A binder for this site on a bacterial DUF4253 domain-containing protein has to cover a surface made largely of loops, where acidic side chains and backbone groups lie among small nonpolar patches. Covering those patches also takes water away from their polar neighbours, a cost the interface has to repay.

All structures and binding changes here are computed predictions, not experimental observations.

Target sequence: MDQEKSDALKKELESQPEPQLVPIDRFFDGNDDEGSIGCNLVPHPGIGLFRETLLSLLQRPDVTAVHALITELDPGDDAWPFSDTVVVTGAITPEALQTAIVDLQPDEVGPADPDALGTSLSQSDRSSALVAWWD

Starting minibinder, 90 residues: SVSEKEARELLEKYKARLRKLIKEDHKKIRINFRYAAFELYQLGDKEQLKELLEEAEKLIESGEYESEEEREENERFLRKFREKYKEVLQ

Here is the predicted structure of the unmutated complex.
């Protein structure tokens, strides 16, 4: 784990109102902390698979952006910010998203609650956003 | 091949964090427990992981919740956790 990048990300997020959305490429930049996402999974499929799979969504013509919703900014010493929710914006269907990330074993894939996403996304993006959630 | 001292230090830190969360923010206890359990599991120390689970059970059972629904959610979470980790904790 790149501790300088983790500290910089945490410091940046501390100055922002909740809910805190992080572009998915930024969430993985310097992050090898398997506890930061999917940590309910035993065995964990690996931070590399999460990174590769979620970044690959950005190559789709029906995806405009992918964000990690930060659920716990400071889960422990020397820990990356924790996320249990990935937000996907665009025209992608729940079925297509579920298929694309099946190897990450999300507990739920479906429409987001627009009110839970805050105002950093446009109203249009919030209204059509999907989430993948790990319990 | 991770030191027992490191695992014990993490365990005590997470126990203190859970004690604080049960009083202040019940919604975060599941997230913080999950993260703590993952970290102890990665260190390979079944003893500390079992102790963390026991502490969480005590805190959830003894906690003062805003609603019965909140208490039931935490109890369901621990049942799921025990099932998921059952073979590892044997």
């Amino acid at each position: 784990m790149d501790q300088e990048k983790s500290d910089a990300l945490k410091k940046e997020l501390e100055s922002q109102p909740e809910p805190q959305l992080v572009p998915i490429d930024r969430f993985f930049d310097g992050n090898d902390d398997e506890g930061s996402i999917g940590c309910n999974l035993v065995p964990h499929p690996g931070i590399g698979l999460f990174r590769e799979t979620l970044l690959s969504l950005l190559q789709r013509p029906d995806v405009t952006a992918v964000h990690a919703l930060i659920t716990e900014l400071d889960p422990g010493d020397d820990a990356w910010p924790f996320s249990d929710t990935v937000v996907v914006t665009g025209a992608i269907t729940p079925e297509a998203l579920q298929t694309a990330i099946v190897d990450l074993q999300p507990d739920e894939v479906g429409p987001a609650d627009p009110d839970a996403l805050g105002t950093s996304l446009s109203q249009s993006d919030r209204s059509s956003a999907l989430v993948a959630w790990w319990d | 091949s991770v030191s027992e001292k490191e695992a014990r230090e993490l365990l005590e830190k997470y126990k203190a964090r859970l004690r604080k969360l049960i009083k202040e923010d019940h919604k975060k206890i599941r997230i913080n427990f999950r993260y703590a359990a993952f970290e102890l599991y990665q260190l390979g120390d079944k003893e500390q992981l079992k102790e963390l689970l026991e502490e969480a059970e005590k805190l959830i059972e003894s906690g003062e919740y805003e609603s019965e629904e909140e208490r039931e959610e935490n109890e369901r979470f621990l049942r799921k956790f025990r099932e998921k980790y059952k073979e590892v904790l044997q």

Binder helix 2 runs across the site, with helix 1 beside the target's Asp74 to Asp77 loop and helix 4 near target Asn40, Val42 and Asp135. Each candidate is made from the current lead and compared with it, beginning with the starting design. Swaps always refer to the binder.

## Candidate 1

The helix 2 swap p.Tyr35Trp is predicted to impair binding. Binder Tyr35 hydrogen-bonds to target Asp33 and rests against Gly35, Pro75 and Ala79. Tryptophan is bulkier and lacks the hydroxyl, so it may fit this spot poorly, but its modelled position is too uncertain to confirm that. The starting design remains the current lead.

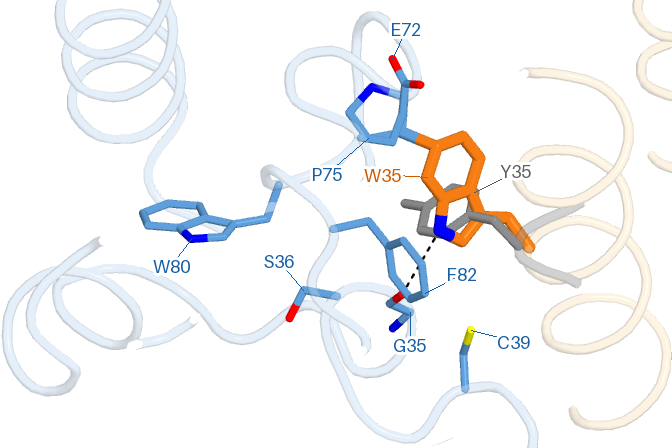
Close-up of p.Tyr35Trp, with the old side chain gray, the new one orange, and target residues including Gly35, Pro75 and Phe82 blue. Here and below, any dashes link polar atoms that lie close in one sampled model; the text goes by what most predictions agree on, which may be fewer bonds.

## Candidate 2

Also on helix 2, p.Arg34Lys is predicted to improve binding greatly. Arginine touches target Cys39, Asn40 and Asp135, forming a salt bridge and a backbone hydrogen bond with the last, whereas lysine only lies against Asp135. These contacts do not explain the gain, though a slimmer cation may be easier to accommodate. This candidate becomes the current lead.

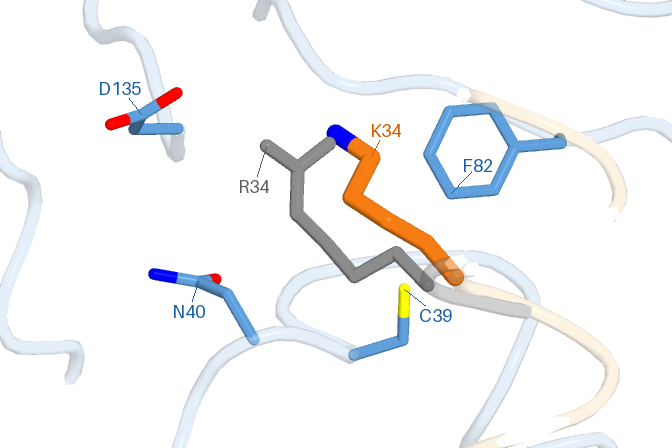
The p.Arg34Lys swap beside target Cys39, Asn40, Phe82 and Asp135.

## Candidate 3

Predicted binding is about the same with p.Phe81Arg, on helix 4. The phenylalanine has no consistent partner on the target, while arginine reaches the backbone of target Asp135 with a hydrogen bond. That bond may only just repay the cost of ordering a long, well-hydrated side chain. The swap is not kept.

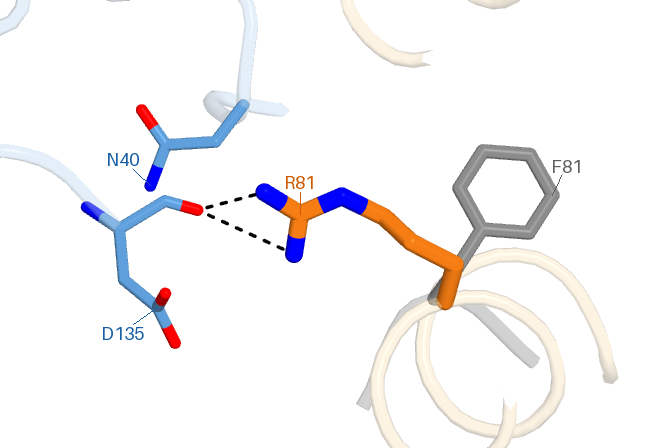
Target Asn40 and Asp135 near p.Phe81Arg.

## Candidate 4

Together, the helix 2 swaps p.Asn32His and p.Phe38His are predicted to improve binding. Binder Asn32 touches only target Pro75; His32 keeps that contact, leans on Glu72, and hydrogen-bonds to Glu72 and the Pro75 backbone. Binder His38 covers target Glu34, Gly35, Cys39 and His44, as phenylalanine does, and binder Phe81 now meets target Asn40.

Histidine's polar ring plausibly suits both surroundings, but this comparison cannot divide the credit. Both swaps enter the current lead.

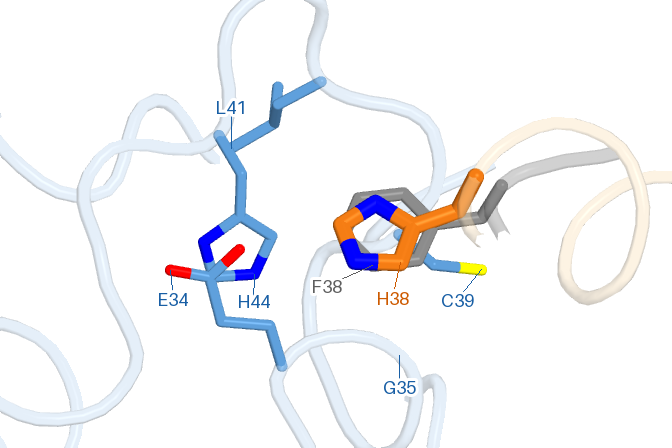
The p.Phe38His swap among target Glu34, Gly35, Cys39 and His44.

## Candidate 5

Pairing p.Lys28His with p.Tyr35Leu on helix 2 is predicted to impair binding. The salt bridge from binder Lys28 to target Glu72 gives way to a glancing contact with Thr71 and Glu72. Binder Leu35 sits against target Gly35, Cys39 and Phe82, without tyrosine's hydrogen bond to Asp33. Binder Lys13 also loses target Asp77, and binder His32 its bond to the Pro75 backbone. Lost polar pairing from either swap could be responsible, and neither is kept.

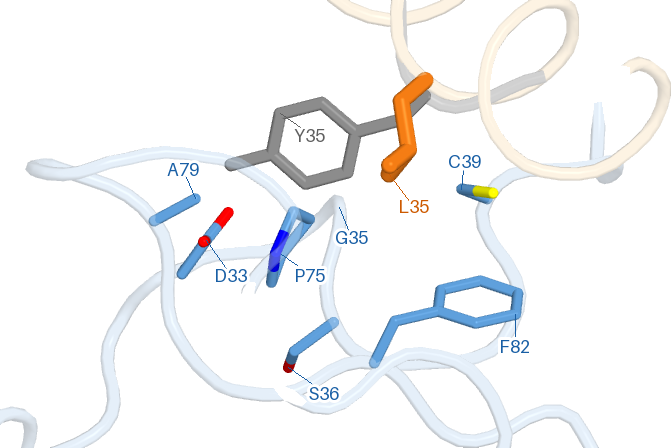
Target Asp33, Gly35, Cys39 and Phe82 around p.Tyr35Leu.

## Candidate 6

With p.Gln42Asn on helix 2, predicted binding is essentially unchanged. Both amides hydrogen-bond to target Glu34, so the shorter side chain apparently has enough reach. The current lead retains Gln42.

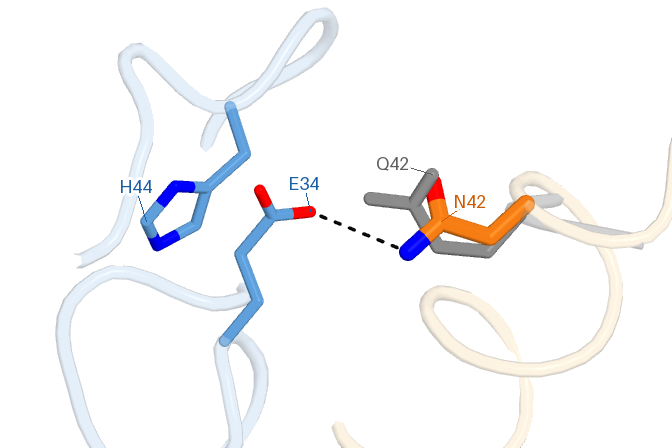
The p.Gln42Asn swap with target Glu34 and His44.

## Candidate 7

The swap p.His38Tyr is predicted to impair binding. Tyrosine keeps histidine's neighbours and adds a hydrogen bond to target Glu34, while binder Gln42 loses its own bond to that residue. Binder Arg17 gains one to the target Pro75 backbone. The larger ring may simply displace an existing partner of Glu34 while fitting less comfortably. His38 stays in the binder.

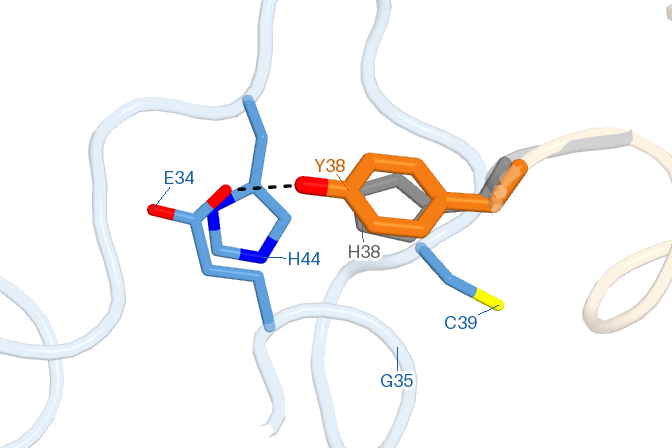
A view of p.His38Tyr against target Glu34, Gly35, Cys39 and His44.

## Candidate 8

At the same position, p.His38Gln leaves predicted binding about level. Glutamine stays against target His44 and trades the ring's other contacts for hydrogen bonds to the Cys39 and Leu41 backbone. Nearby contacts shift both ways: target Asn40, for example, gains packing from binder Lys84 and loses it from Phe81. Backbone bonding seems to offset the reduced coverage, so a ring may be optional here. The current lead is unchanged.

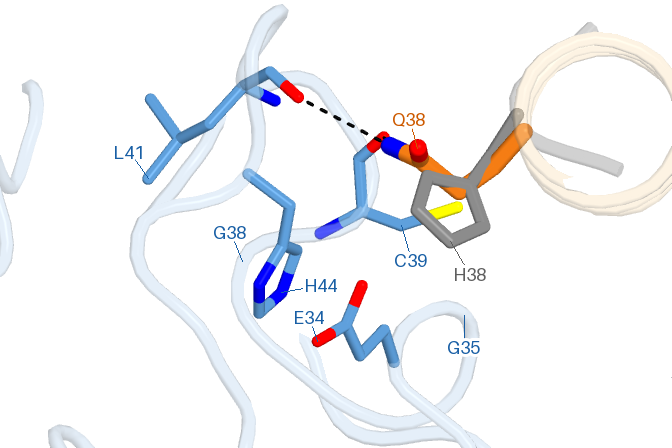
Target Cys39, Leu41 and His44 alongside p.His38Gln.

## Candidate 9

Introducing p.Gln42Lys makes little difference to predicted binding. Glutamine's hydrogen bond to target Glu34 disappears, and lysine only grazes that residue. Either the bond is worth little or general attraction to the acidic surface makes up for it. The swap is set aside.

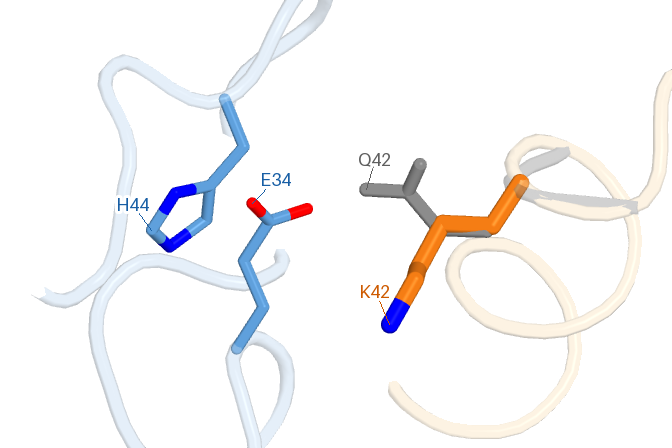
The p.Gln42Lys swap near target Glu34 and His44.

## Candidate 10

On helix 1, p.Tyr14Arg is predicted to improve binding. Arginine preserves tyrosine's contact with target Gly76 and adds a salt bridge to Asp77. Binder Arg17 gains hydrogen bonds to the backbone of target Pro75 and Gly76, and binder Tyr35 also reaches Gly76. Binder Lys13 lies less closely against Asp77, while binder Glu39 is no longer near the like charge of target Asp33.

The added cation probably helps helix 1 hold this acidic loop. This candidate becomes the current lead.

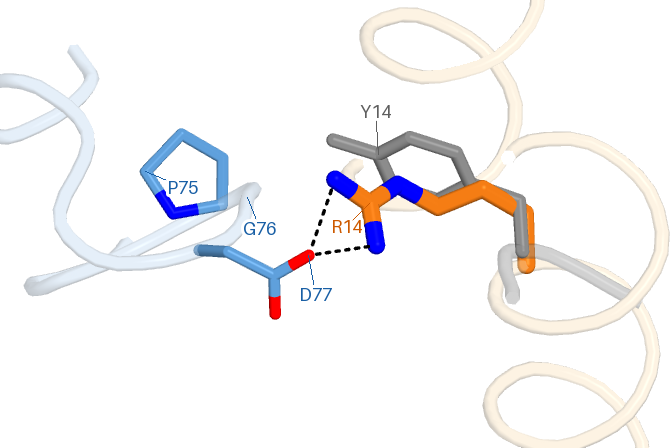
Target Pro75, Gly76 and Asp77 beside p.Tyr14Arg.

## Candidate 11

Predicted binding holds steady with p.Lys84Gln, on helix 4. Either side chain hydrogen-bonds to the backbone of target Asn40, which suggests that a neutral donor is sufficient. A salt bridge also appears between binder Arg76 and target Asp135, without evident benefit. The current lead keeps Lys84.

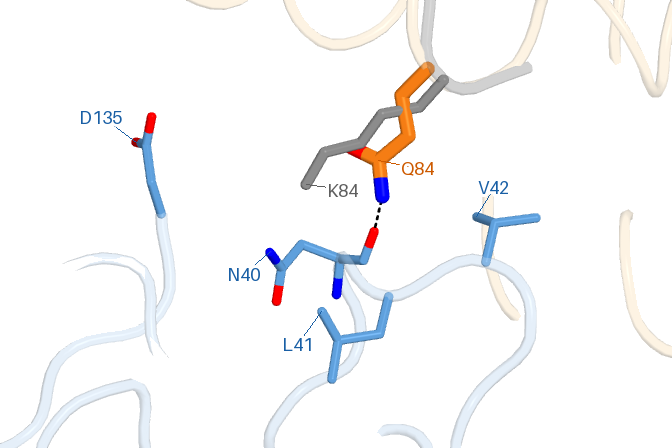
The p.Lys84Gln swap with target Asn40, Leu41, Val42 and Asp135.

## Candidate 12

The combination of p.Tyr35Arg and p.Phe81Glu is predicted to impair binding severely. Binder Arg35 forms a salt bridge with target Asp33 and hydrogen bonds to the Gly35 and Trp80 backbone, but lacks tyrosine's contact with Gly76. Binder Glu81 gives up phenylalanine's contact with target Asn40. Binder Lys13 and Arg14 both lose their salt bridges to target Asp77, with Arg14 turning to Asp78.

Removing the aromatic ring, adding an acid near an acidic surface, or both could account for the result. Neither swap is carried forward.

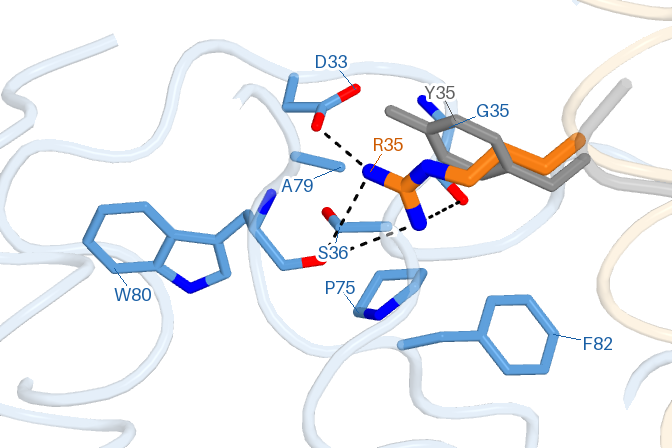
A view of p.Tyr35Arg among target Asp33, Gly35, Pro75 and Trp80.

## Candidate 13

Making p.His32Asn and p.Phe81Arg together is predicted to impair binding greatly. Asparagine still hydrogen-bonds to target Glu72 but loses the ring's snug fit against Glu72 and Pro75. Binder Arg81 leaves target Asn40 for a salt bridge and a backbone hydrogen bond with Asp135, and binder Arg14 releases target Gly76 and Asp77.

Since p.Phe81Arg alone is neutral in candidate 3, suspicion falls on position 32, although that comparison uses an earlier lead. Both swaps are dropped.

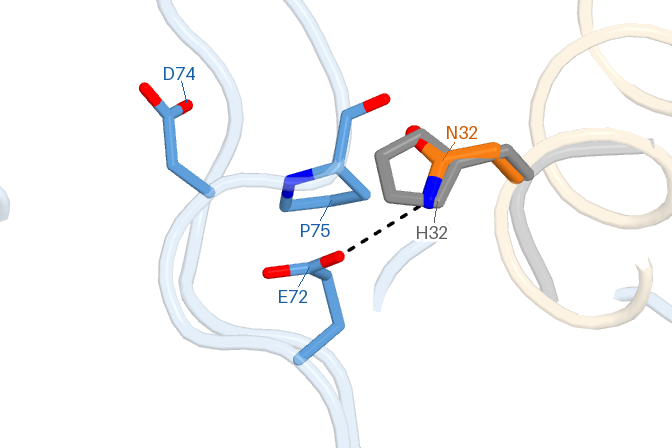
Target Glu72, Asp74 and Pro75 around p.His32Asn.

## Candidate 14

Repeated on the current lead, which now carries Arg14, p.Gln42Lys has no appreciable effect on predicted binding. This time lysine replaces glutamine's hydrogen bond with a salt bridge to target Glu34, and binder Tyr35 gains contact with target Cys39. The charge pair may recover little more than it costs in lost hydration. The binder keeps Gln42.

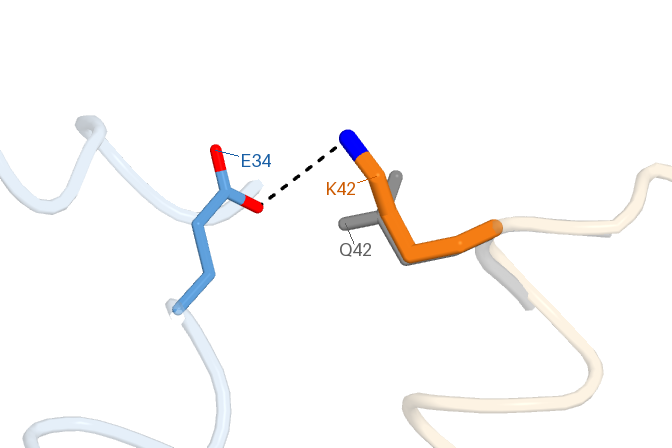
The p.Gln42Lys swap next to target Glu34.

## Candidate 15

Combining p.Ser62Glu on helix 3 with p.Lys84Gln leaves binding about where it is in the prediction. Neither serine nor glutamate at binder position 62 engages the target consistently. Glutamine again preserves the hydrogen bond to the target Asn40 backbone, and binder Lys80 settles against target Asp135. The result agrees with candidate 11, and neither swap is adopted.

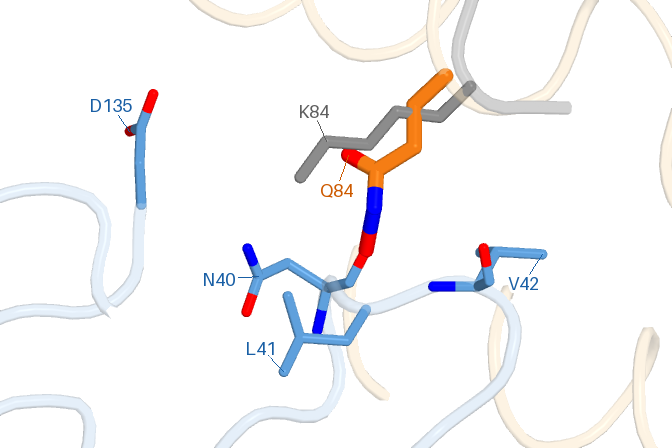
Target Asn40, Leu41, Val42 and Asp135 near p.Lys84Gln.

## Candidate 16

The helix 4 swap p.Lys80Met is predicted to be roughly neutral for binding. Methionine touches target Asp135 but cannot reproduce lysine's salt bridge to it. Binder Arg76 forms one instead, so a neighbouring cation may be covering the loss. The current lead retains Lys80.

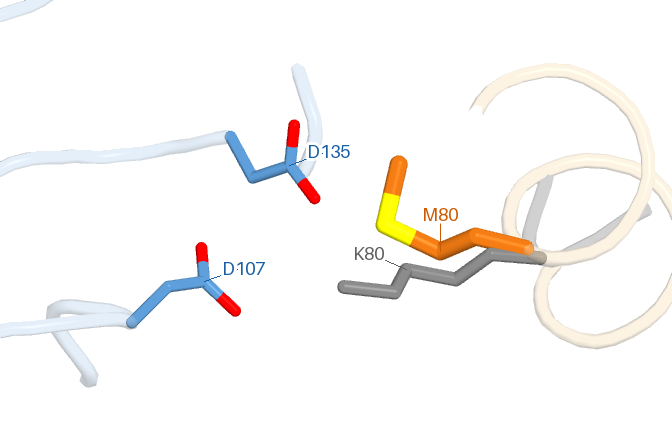
The p.Lys80Met swap with target Asp107 and Asp135.

## Candidate 17

On helix 2, p.Lys28Asn is predicted to impair binding. The salt bridge to target Glu72 becomes a hydrogen bond from a neutral amide, and binder Arg17 loses its bond to the target Gly76 backbone. This single swap suggests that lysine's charge and reach matter here, which also fits candidate 5. It is not kept.

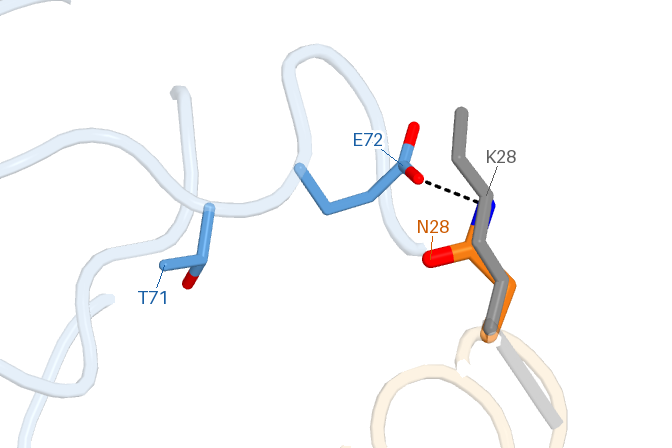
Target Thr71 and Glu72 beside p.Lys28Asn.

## Candidate 18

The helix 2 pair p.Lys34Leu and p.Tyr41Ile is predicted to impair binding sharply. Leucine contacts target Asn40 in place of Asp135, while isoleucine stays against target Val42, as tyrosine does. Binder Lys13 and Arg14 lose their salt bridges to target Asp77. New links, from binder Arg30 to target Asp84 and from binder Tyr85 to the Asn40 backbone, evidently do not compensate.

Removing a cation near Asp135 and shrinking the cover over Val42 are both plausible causes, and they cannot be separated. The current lead stands.

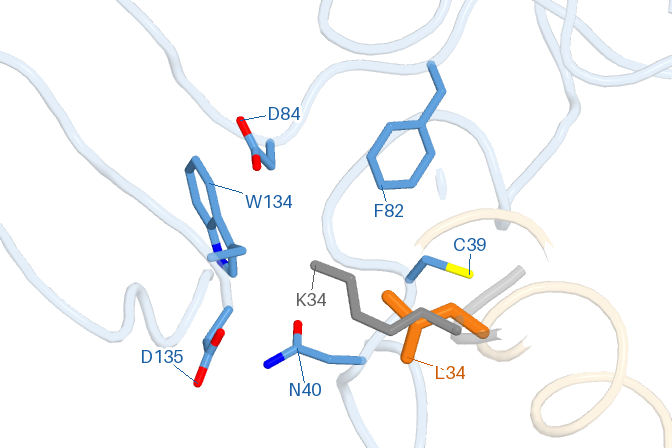
A view of p.Lys34Leu with target Asn40, Asp84 and Asp135.

## Candidate 19

By itself, p.His32Ser is predicted to impair binding. Serine hydrogen-bonds to the target Pro75 backbone but gives up histidine's bond to Glu72 and its close fit against both residues. Among other shifts, binder Lys13 loses target Asp77 and binder Lys34 loses target Asp135. Together with candidate 13, this suggests that a small polar group cannot replace the ring. The swap is discarded.

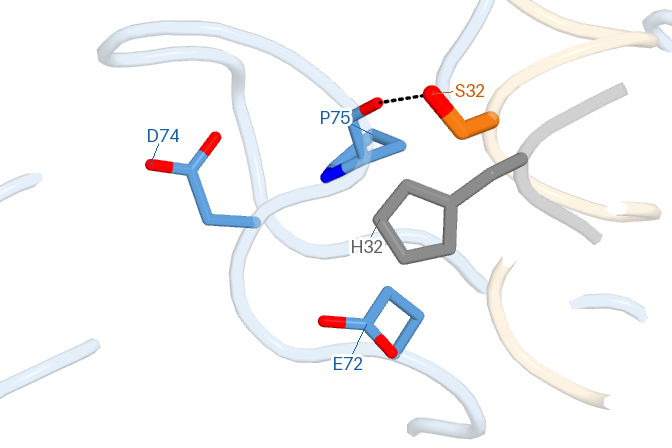
The p.His32Ser swap among target Glu72, Asp74 and Pro75.

## The best design

Candidate 10 ranks highest in the series. It carries p.Tyr14Arg, p.Asn32His, p.Arg34Lys and p.Phe38His, which together are predicted to improve binding greatly over the start, and its interface is modelled with confidence.

Final sequence: SVSEKEARELLEKRKARLRKLIKEDHKKIRIHFKYAAHELYQLGDKEQLKELLEEAEKLIESGEYESEEEREENERFLRKFREKYKEVLQ

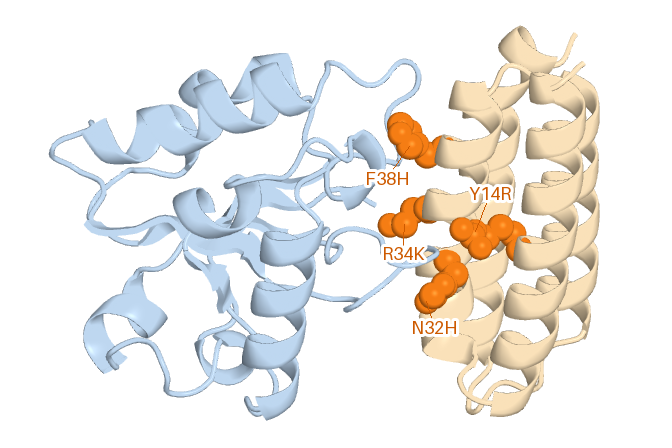
The whole final complex, with the target pale blue, the binder pale orange, and side chains that differ from the start as orange spheres.

## What this target wants

Along binder helix 2, the predictions favor rings that both cover surface and hydrogen-bond: His32 against target Glu72 and Pro75, and Tyr35 between target Asp33 and Pro75. Position 38 accepts histidine or glutamine. Binder Ile31 contacts target Phe82, and binder Tyr41 and Tyr85 cover target Val42, though none of these is varied alone.

The predictions also favor positive charge in particular places: binder Arg14, alongside Lys13 and Arg17, at target Asp77; binder Lys28 at target Glu72; and lysine far above arginine at binder position 34, beside target Asp135. Binder positions 42, 80, 81 and 84 tolerate the single swaps tried, and an added cation at 42 or 81 brings no clear predicted gain.

The changes to avoid, on these predictions, are shrinking binder His32, neutralizing Lys28, and placing tryptophan at 35 or tyrosine at 38. Leucine or arginine at 35, leucine at 34, isoleucine at 41 and glutamate at 81 are suspect, but appear only in paired swaps. Several disfavored candidates also lose salt bridges to target Asp77, so any new contact is best weighed against its effect on that loop.